The target is a winged helix-turn-helix transcriptional regulator from Acidobacteriaceae.

Target sequence: MTALPELPCACMSARRLARILTRLYAEEMVGHMEPAQFGLLQMMEHMPLCTQAGLAHALCMDKTTVSRDIAVMKKRGWVEGGRGGLRVTPIGRRLLADTMPHWQRAQKRLRKALGDDGWQALFAAMRAVSYEASA

Starting nanobody, numbered sequentially along its chain: QVQLQESGGGLVQPGGSLRLSCAASGDVLSILGLGWYRQSPGKQRELVATIMIGFGTNHVYSVKGRFTISRENAKNAWYLQMNSLKPEDTGVYYCHAFDHDFEDSWGQGTQVTVSS

Here is the predicted structure of the unmutated complex.
């Protein structure tokens, strides 16, 4: 296993991990959509009565960033609706379906690198941190 | 690789109540969302209630106020409490989960019949 130098704190390490993962997913998804856009569309598909505020909360994103991303996806015809309710359009759903195999390759690469135990530990850690943030 | 098994269906009179249970096994830590769907005779399967996992219970949704979804983290189980049942609630109820790969898992279904 090739390792980068250890960093002195969890915050720095997590920020670097986010950059590494974003690059991994973006590489697999070239020519389709950005990883952040895929995530937002999938959350809209799975969150009934989805709002910008609900997305911002669920993803721990600031409202300005979410609003900007939504505006871009609306302009591209992927998303419709207002601030009180968002939905993915038929065009957005087709793009999600076309993108899914590429995103799944990134998921598989990550899971292979972590192993089953590492995969489980990653999500357990994120749940623990998310609990602290919401308490 | 999540396996789901429903229980608790049956015959009930209008106005009655039922509590459906779903037990999950296998790769249960991979579950991102869970819920209940139903299929009435001659209709397509429809969402009844859902919970998004990982952010507490603040993403709980139910289509009908008479129906309440809940989960029991320690048992990898979730429930659908159905009150004030009506004949139009008759159908097959499926428990559902999806994972971090957005792959769906379905139970085999449990029959709920509401009739006099």
């Amino acid at each position: 296993m090739t390792a980068l130098p250890e960093l002195p704190c969890a915050c720095m390490s997590a920020r670097r991990l986010a950059r590494i993962l974003t690059r991994l997913y973006a590489e697999e998804m070239v020519g389709h959509m950005e990883p952040a856009q895929f995530g937002l569309l999938q959350m809209m598909e799975h969150m009934p009565l989805c709002t910008q505020a609900g997305l911002a909360h669920a993803l721990c994103m600031d409202k300005t960033t979410v609003s900007r991303d939504i505006a871009v996806m609306k302009k591209r015809g992927w998303v419709e609706g207002g601030r009180g309710g968002l939905r993915v359009t038929p065009i957005g759903r087709r793009l999600l379906a076309d993108t899914m195999p590429h995103w799944q390759r990134a998921q598989k690469r990550l899971r292979k690198a972590l192993g089953d135990d590492g995969w489980q530990a990653l999500f357990a850690a994120m749940r623990a941190v998310s609990y602290e943030a919401s308490a | 690789q999540v396996q789901l098994q429903e229980s608790g269906g049956g015959l009930v009179q209008p106005g009655g109540s039922l509590r459906l249970s779903c037990a999950a096994s296998g790769d249960v830590l991979s579950i991102l969302g869970l819920g209940w769907y139903r299929q009435s005779p001659g209709k397509q399967r429809e969402l009844v209630a859902t919970i998004m996992i990982g952010f507490g219970t603040n993403h709980v949704y139910s289509v009908k106020g008479r129906f309440t979804i809940s989960r029991e983290n320690a048992k990898n189980a979730w429930y659908l409490q159905m009150n004030s049942l009506k004949p139009e609630d008759t159908g097959v109820y499926y428990c559902h989960a999806f994972d971090h790969d957005f792959e769906d898992s379905w139970g085999q279904g449990t029959q709920v019949t509401v009739s006099s």

None of these binders was made or assayed, so every structure and binding effect is a prediction.

The first mutant was L29→W + N58→Y. In the binder's CDR1, L29 made a backbone hydrogen bond to target R127, and in CDR2, N58 hydrogen-bonded to target H57. Computed binding went up, and this became the best design so far. The pose shifted: W29 kept the backbone bond and lay against target W119 and Q120, while Y58 met target M47 and P48. Binder F55 also gained contacts. The larger rings probably buried more surface, though their contributions could not be separated.

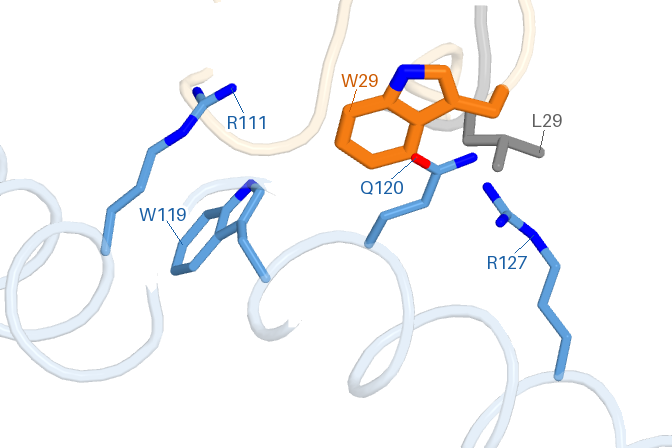
L29→W near target R111, W119, Q120 and R127, with the old side chain gray, the new one orange and target residues blue. Here and below, any dashes link polar atoms that lie close in one sampled model; the text goes by what most predictions agree on, which may be fewer bonds.

Next came T50→N + F55→Y, both in CDR2. T50 only grazed target H46 and M47, whereas F55 rested against target M43, M47, G54 and A58. The mutant underperformed the best design so far in silico. Both new residues made only faint contact, and binder D101 lost a salt bridge to target R111. Loosening of the ring's nonpolar contacts may have mattered, but either replacement could have been responsible.

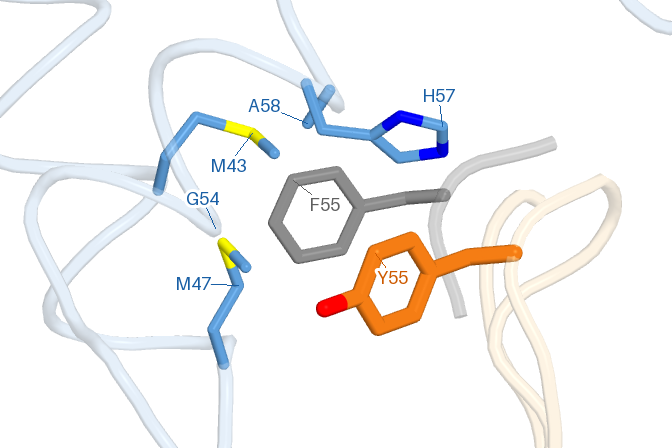
F55→Y with target M43, M47, G54, H57 and A58.

In I31→Q + F98→S, the CDR1 isoleucine had brushed target R127, and the CDR3 phenylalanine had leaned on target H46. Computed binding fell sharply, and the complex could not be modelled with confidence. Trading two hydrophobic side chains for polar ones may have removed support from the interface or the loops themselves.

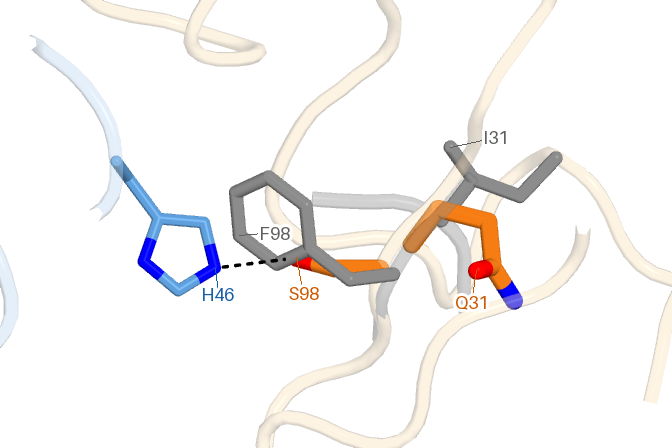
F98→S and I31→Q with target H46.

H100→T changed a CDR3 residue that touched target F123 and formed hydrogen bonds to target R127 and, through its backbone, Q107. Computed binding went down. Threonine kept the Q107 and F123 contacts but lost R127, and binder F55 slipped off target M43, M47 and G54. A small, partly polar side chain probably offered too little in return.

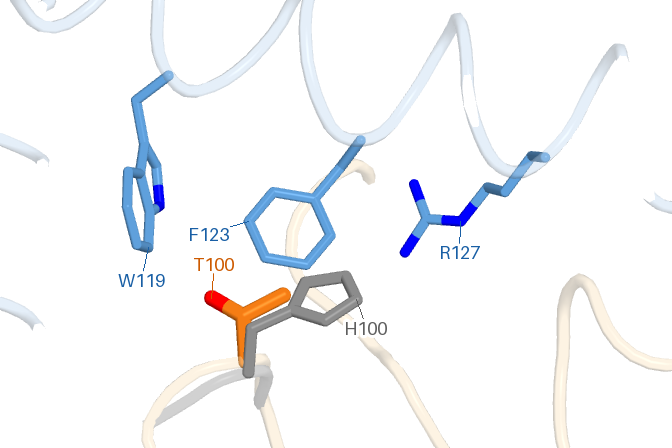
H100→T with target W119, F123 and R127.

H100→I replaced the same histidine, with its links to target Q107, F123 and R127. This mutant performed about as well in silico as the best design so far and was not kept. It gave up the same contacts as threonine, but I100 reached target W119 and binder F102 met target F38. The added nonpolar contact plausibly offset the losses.

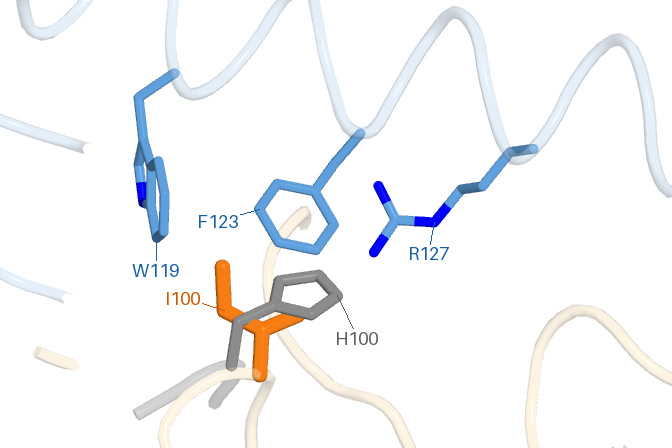
H100→I with target W119, F123 and R127.

H100→S put serine at this site beside target Q107, F123 and R127. The result was a drop in computed binding. The pose moved, and the R127 bond and the same F55 contacts disappeared, although binder F102 again reached target F38. Serine retained Q107 and F123 but probably had too little hydrophobic surface for these aromatic surroundings.

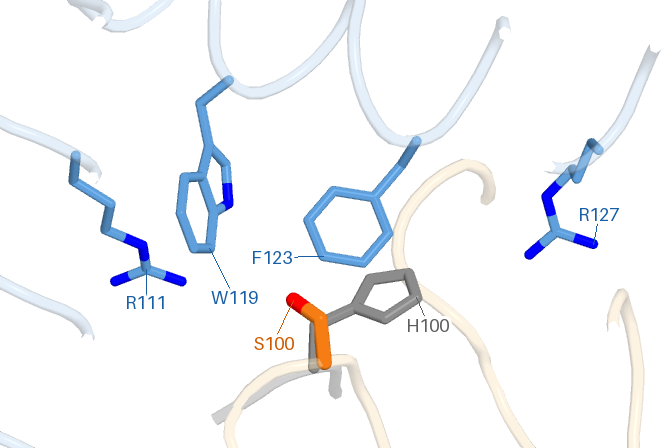
H100→S with target R111, W119, F123 and R127.

F55→D exchanged the CDR2 ring lying against target M43, M47, G54 and A58 for an acid. It underperformed in silico. Aspartate merely skimmed target M47 and H57, and the salt bridge from binder D101 to target R111 was lost. A short, charged side chain seemed poorly suited to this largely nonpolar patch.

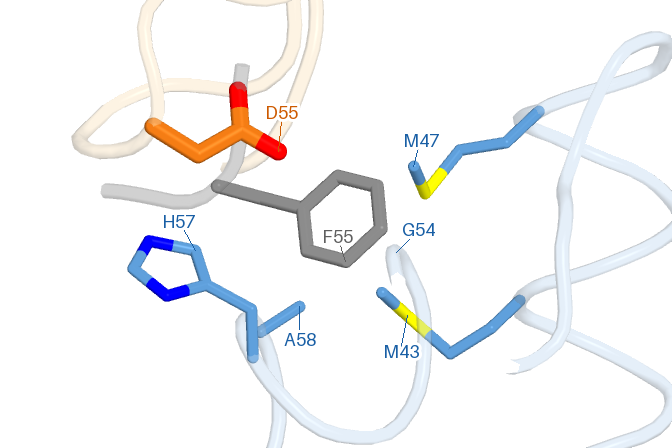
F55→D with target M43, M47, G54, H57 and A58.

W29→R replaced the CDR1 tryptophan that covered target W119 and Q120 and bonded through its backbone to target R127. Computed binding declined. Arginine kept only a glancing contact with Q120, suggesting that a flexible, charged chain could not stand in for the broad indole ring.

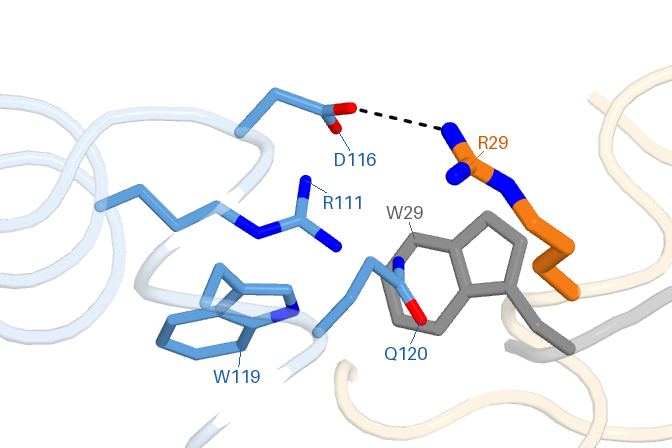
W29→R with target R111, D116, W119 and Q120.

F98→G + D101→G removed two CDR3 side chains. F98 had contacted target H46, while D101 had a hydrogen bond to target Q107 and the salt bridge to R111. The mutant underperformed by a wide margin in silico, with no reliable binding arrangement. Besides deleting contacts, two glycines may have made the loop too flexible.

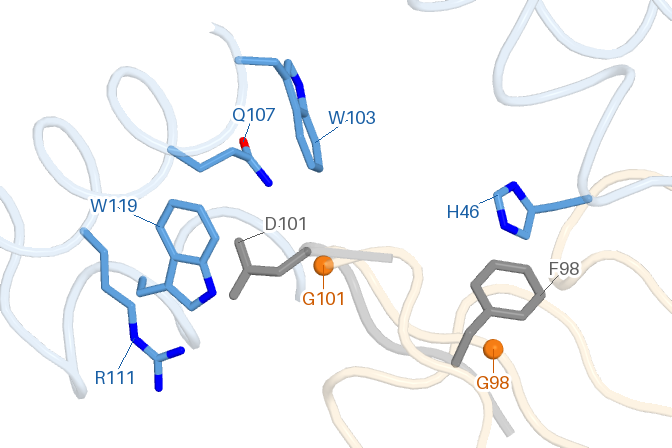
D101→G and F98→G with target H46, W103, Q107, R111 and W119.

W29→Q + F55→L altered the CDR1 ring at target W119, Q120 and R127 and the CDR2 ring at target M43, M47, G54 and A58. Computed binding went down. In a shifted pose, Q29 scarcely reached target R127, and L55 only brushed target A58 and S130. Binder Y58 gained target G54, which apparently did not make up for the lost aromatic surfaces.

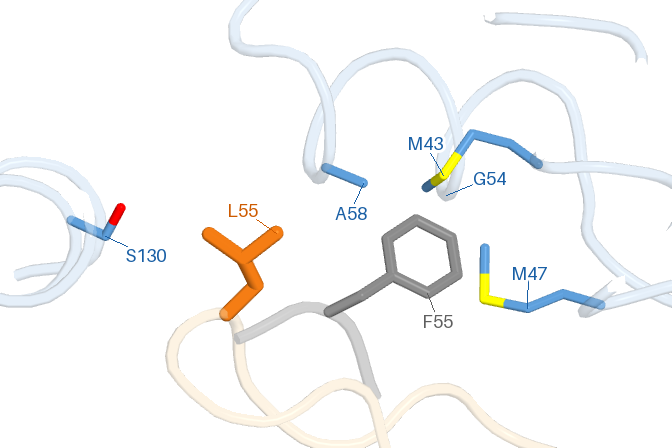
F55→L with target M43, M47, G54, A58 and S130.

In CDR2, T57→I + Y58→P replaced a threonine in light contact with target M47 and the tyrosine against target M47 and P48. Computed binding stayed roughly level, and the pair was not adopted. I57 grazed target H57, while P58 found no lasting partner. Binder H59 and Y61 picked up M47 and P48, respectively, perhaps compensating for the missing ring.

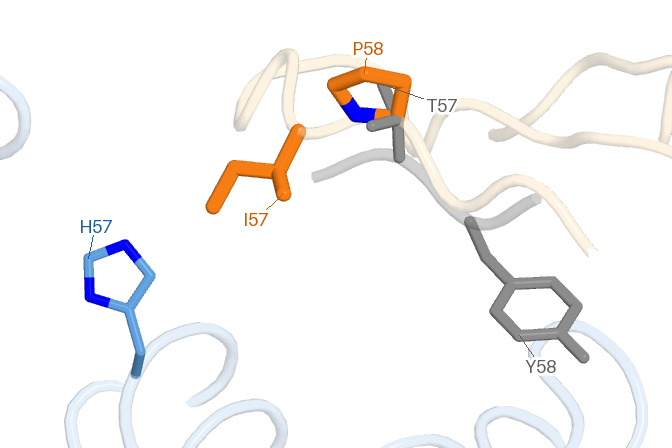
Y58→P and T57→I near target H57, with the old binder superimposed on the new pose.

Y58→V + D101→L took away the CDR2 ring beside target M47 and P48 and the CDR3 acid bonded to target Q107 and R111. A large fall in computed binding followed, and no dependable complex emerged. Leucine cannot make aspartate's polar side-chain interactions, a possible cause, although the change at 58 may have contributed.

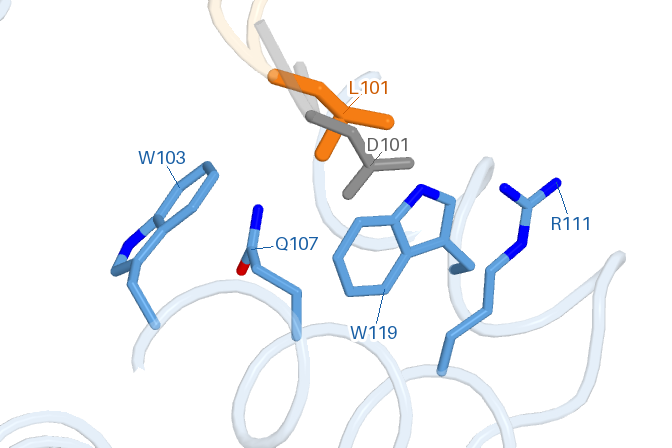
D101→L with target W103, Q107, R111 and W119.

F55→Y + H100→V combined replacements in CDR2 and CDR3. F55 had rested on target M43, M47, G54 and A58, and H100 had engaged target Q107, F123 and R127. This mutant outperformed the best design so far in silico and took its place. The pose changed, bringing Y55 to target S130, while V100 kept Q107 and F123. Binder Y58, V60 and F102 gained target G54, L49 and F38, respectively, though the R127 bond from position 100 and the D101 salt bridge were lost. Since Y55 had fared worse alongside N50, the benefit may have come from valine or from the way the pair reseated the binder.

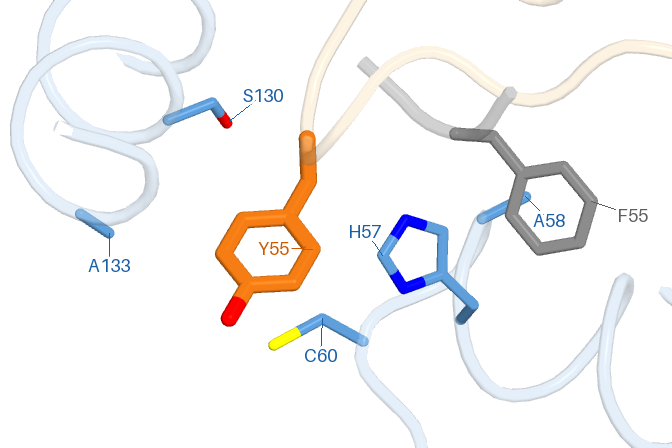
F55→Y with target H57, A58, C60, S130 and A133, the old binder superimposed on the new pose.

V100→Q replaced the newly adopted valine, which touched target F123 and made the backbone bond to Q107. Computed binding decreased. Glutamine preserved both contacts and added a hydrogen bond to target W119, but binder Y58 lost target G54. The extra bond probably did not repay the cost of placing an amide among aromatic rings.

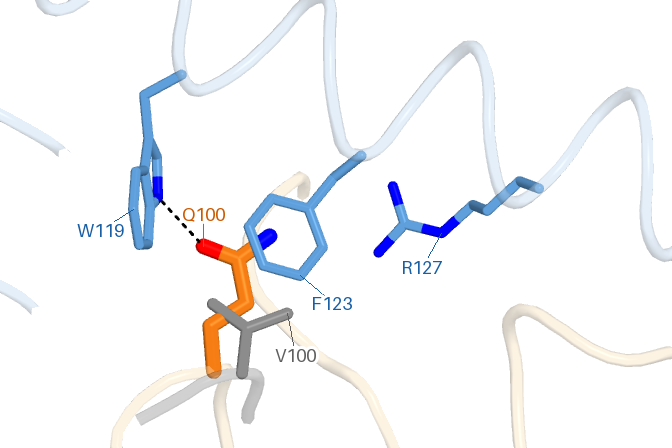
V100→Q with target W119, F123 and R127.

T57→L changed a CDR2 residue that now lightly touched target H57. Computed binding rose, making this the best design so far. Leucine's own contact remained marginal, but binder Y55 settled against target H57. The effect may therefore have been indirect, through the positioning of the loop.

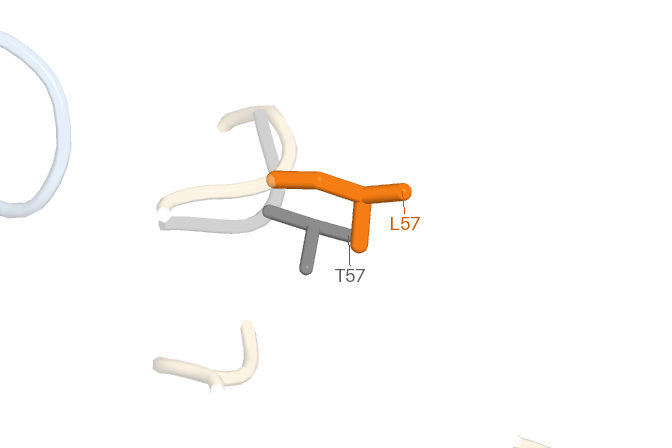
T57→L, with no target residue close enough to be drawn.

I51→L swapped isomers at a CDR2 position that just reached target M47. The mutant underperformed in silico. L51 had no persistent target contact. Binder M52 lost target A58 and Y55 lost target H57 and C60, while W29 and Y61 gained target F123 and L49. The different branching may have disturbed the loop's shape.

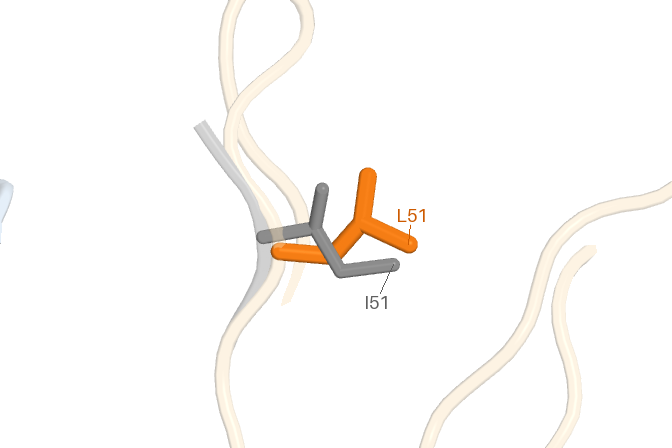
I51→L with the old binder superimposed on the new pose and no target residue close enough to be drawn.

The best design overall carried L29→W + F55→Y + T57→L + N58→Y + H100→V. It far outperformed the starting nanobody in silico, although confidence in its modelled interface was only moderate.

Final sequence: QVQLQESGGGLVQPGGSLRLSCAASGDVWSILGLGWYRQSPGKQRELVATIMIGYGLYHVYSVKGRFTISRENAKNAWYLQMNSLKPEDTGVYYCHAFDVDFEDSWGQGTQVTVSS

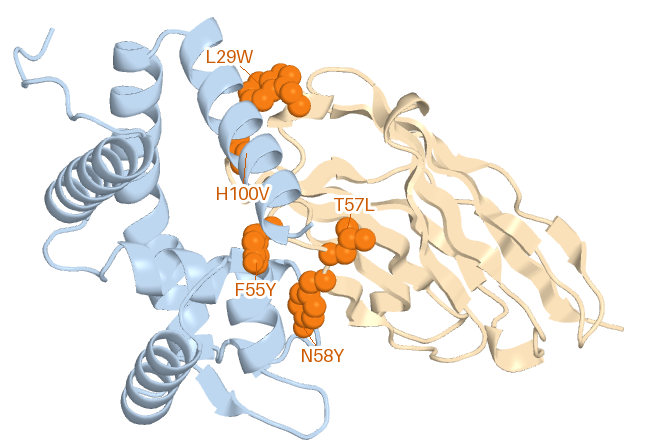
The final complex, with the target pale blue, the binder pale orange and side chains that differ from the start shown as orange spheres.

For this target, the predictions favored broad aromatic and hydrophobic contact. In CDR1, that meant W29 against target W119 and Q120. In CDR2, it meant Y55 beside target H57, C60 and S130, with M52 and Y58 around target M47 and A58, although Y58 could be traded away alongside another change. L57 and I51 seemed to matter through loop shape. In CDR3, the predictions favored a branched hydrophobic residue at 100 against target F123, with its backbone bonded to Q107. F102 remained against target F38, Q42, H46 and W103. F98 near target H46 and D101 at Q107 appeared worth keeping, though both were changed only in pairs. The predictions argued against arginine at 29, an acid at 55, leucine at 51, and serine, threonine or glutamine at 100, even when glutamine brought an extra hydrogen bond.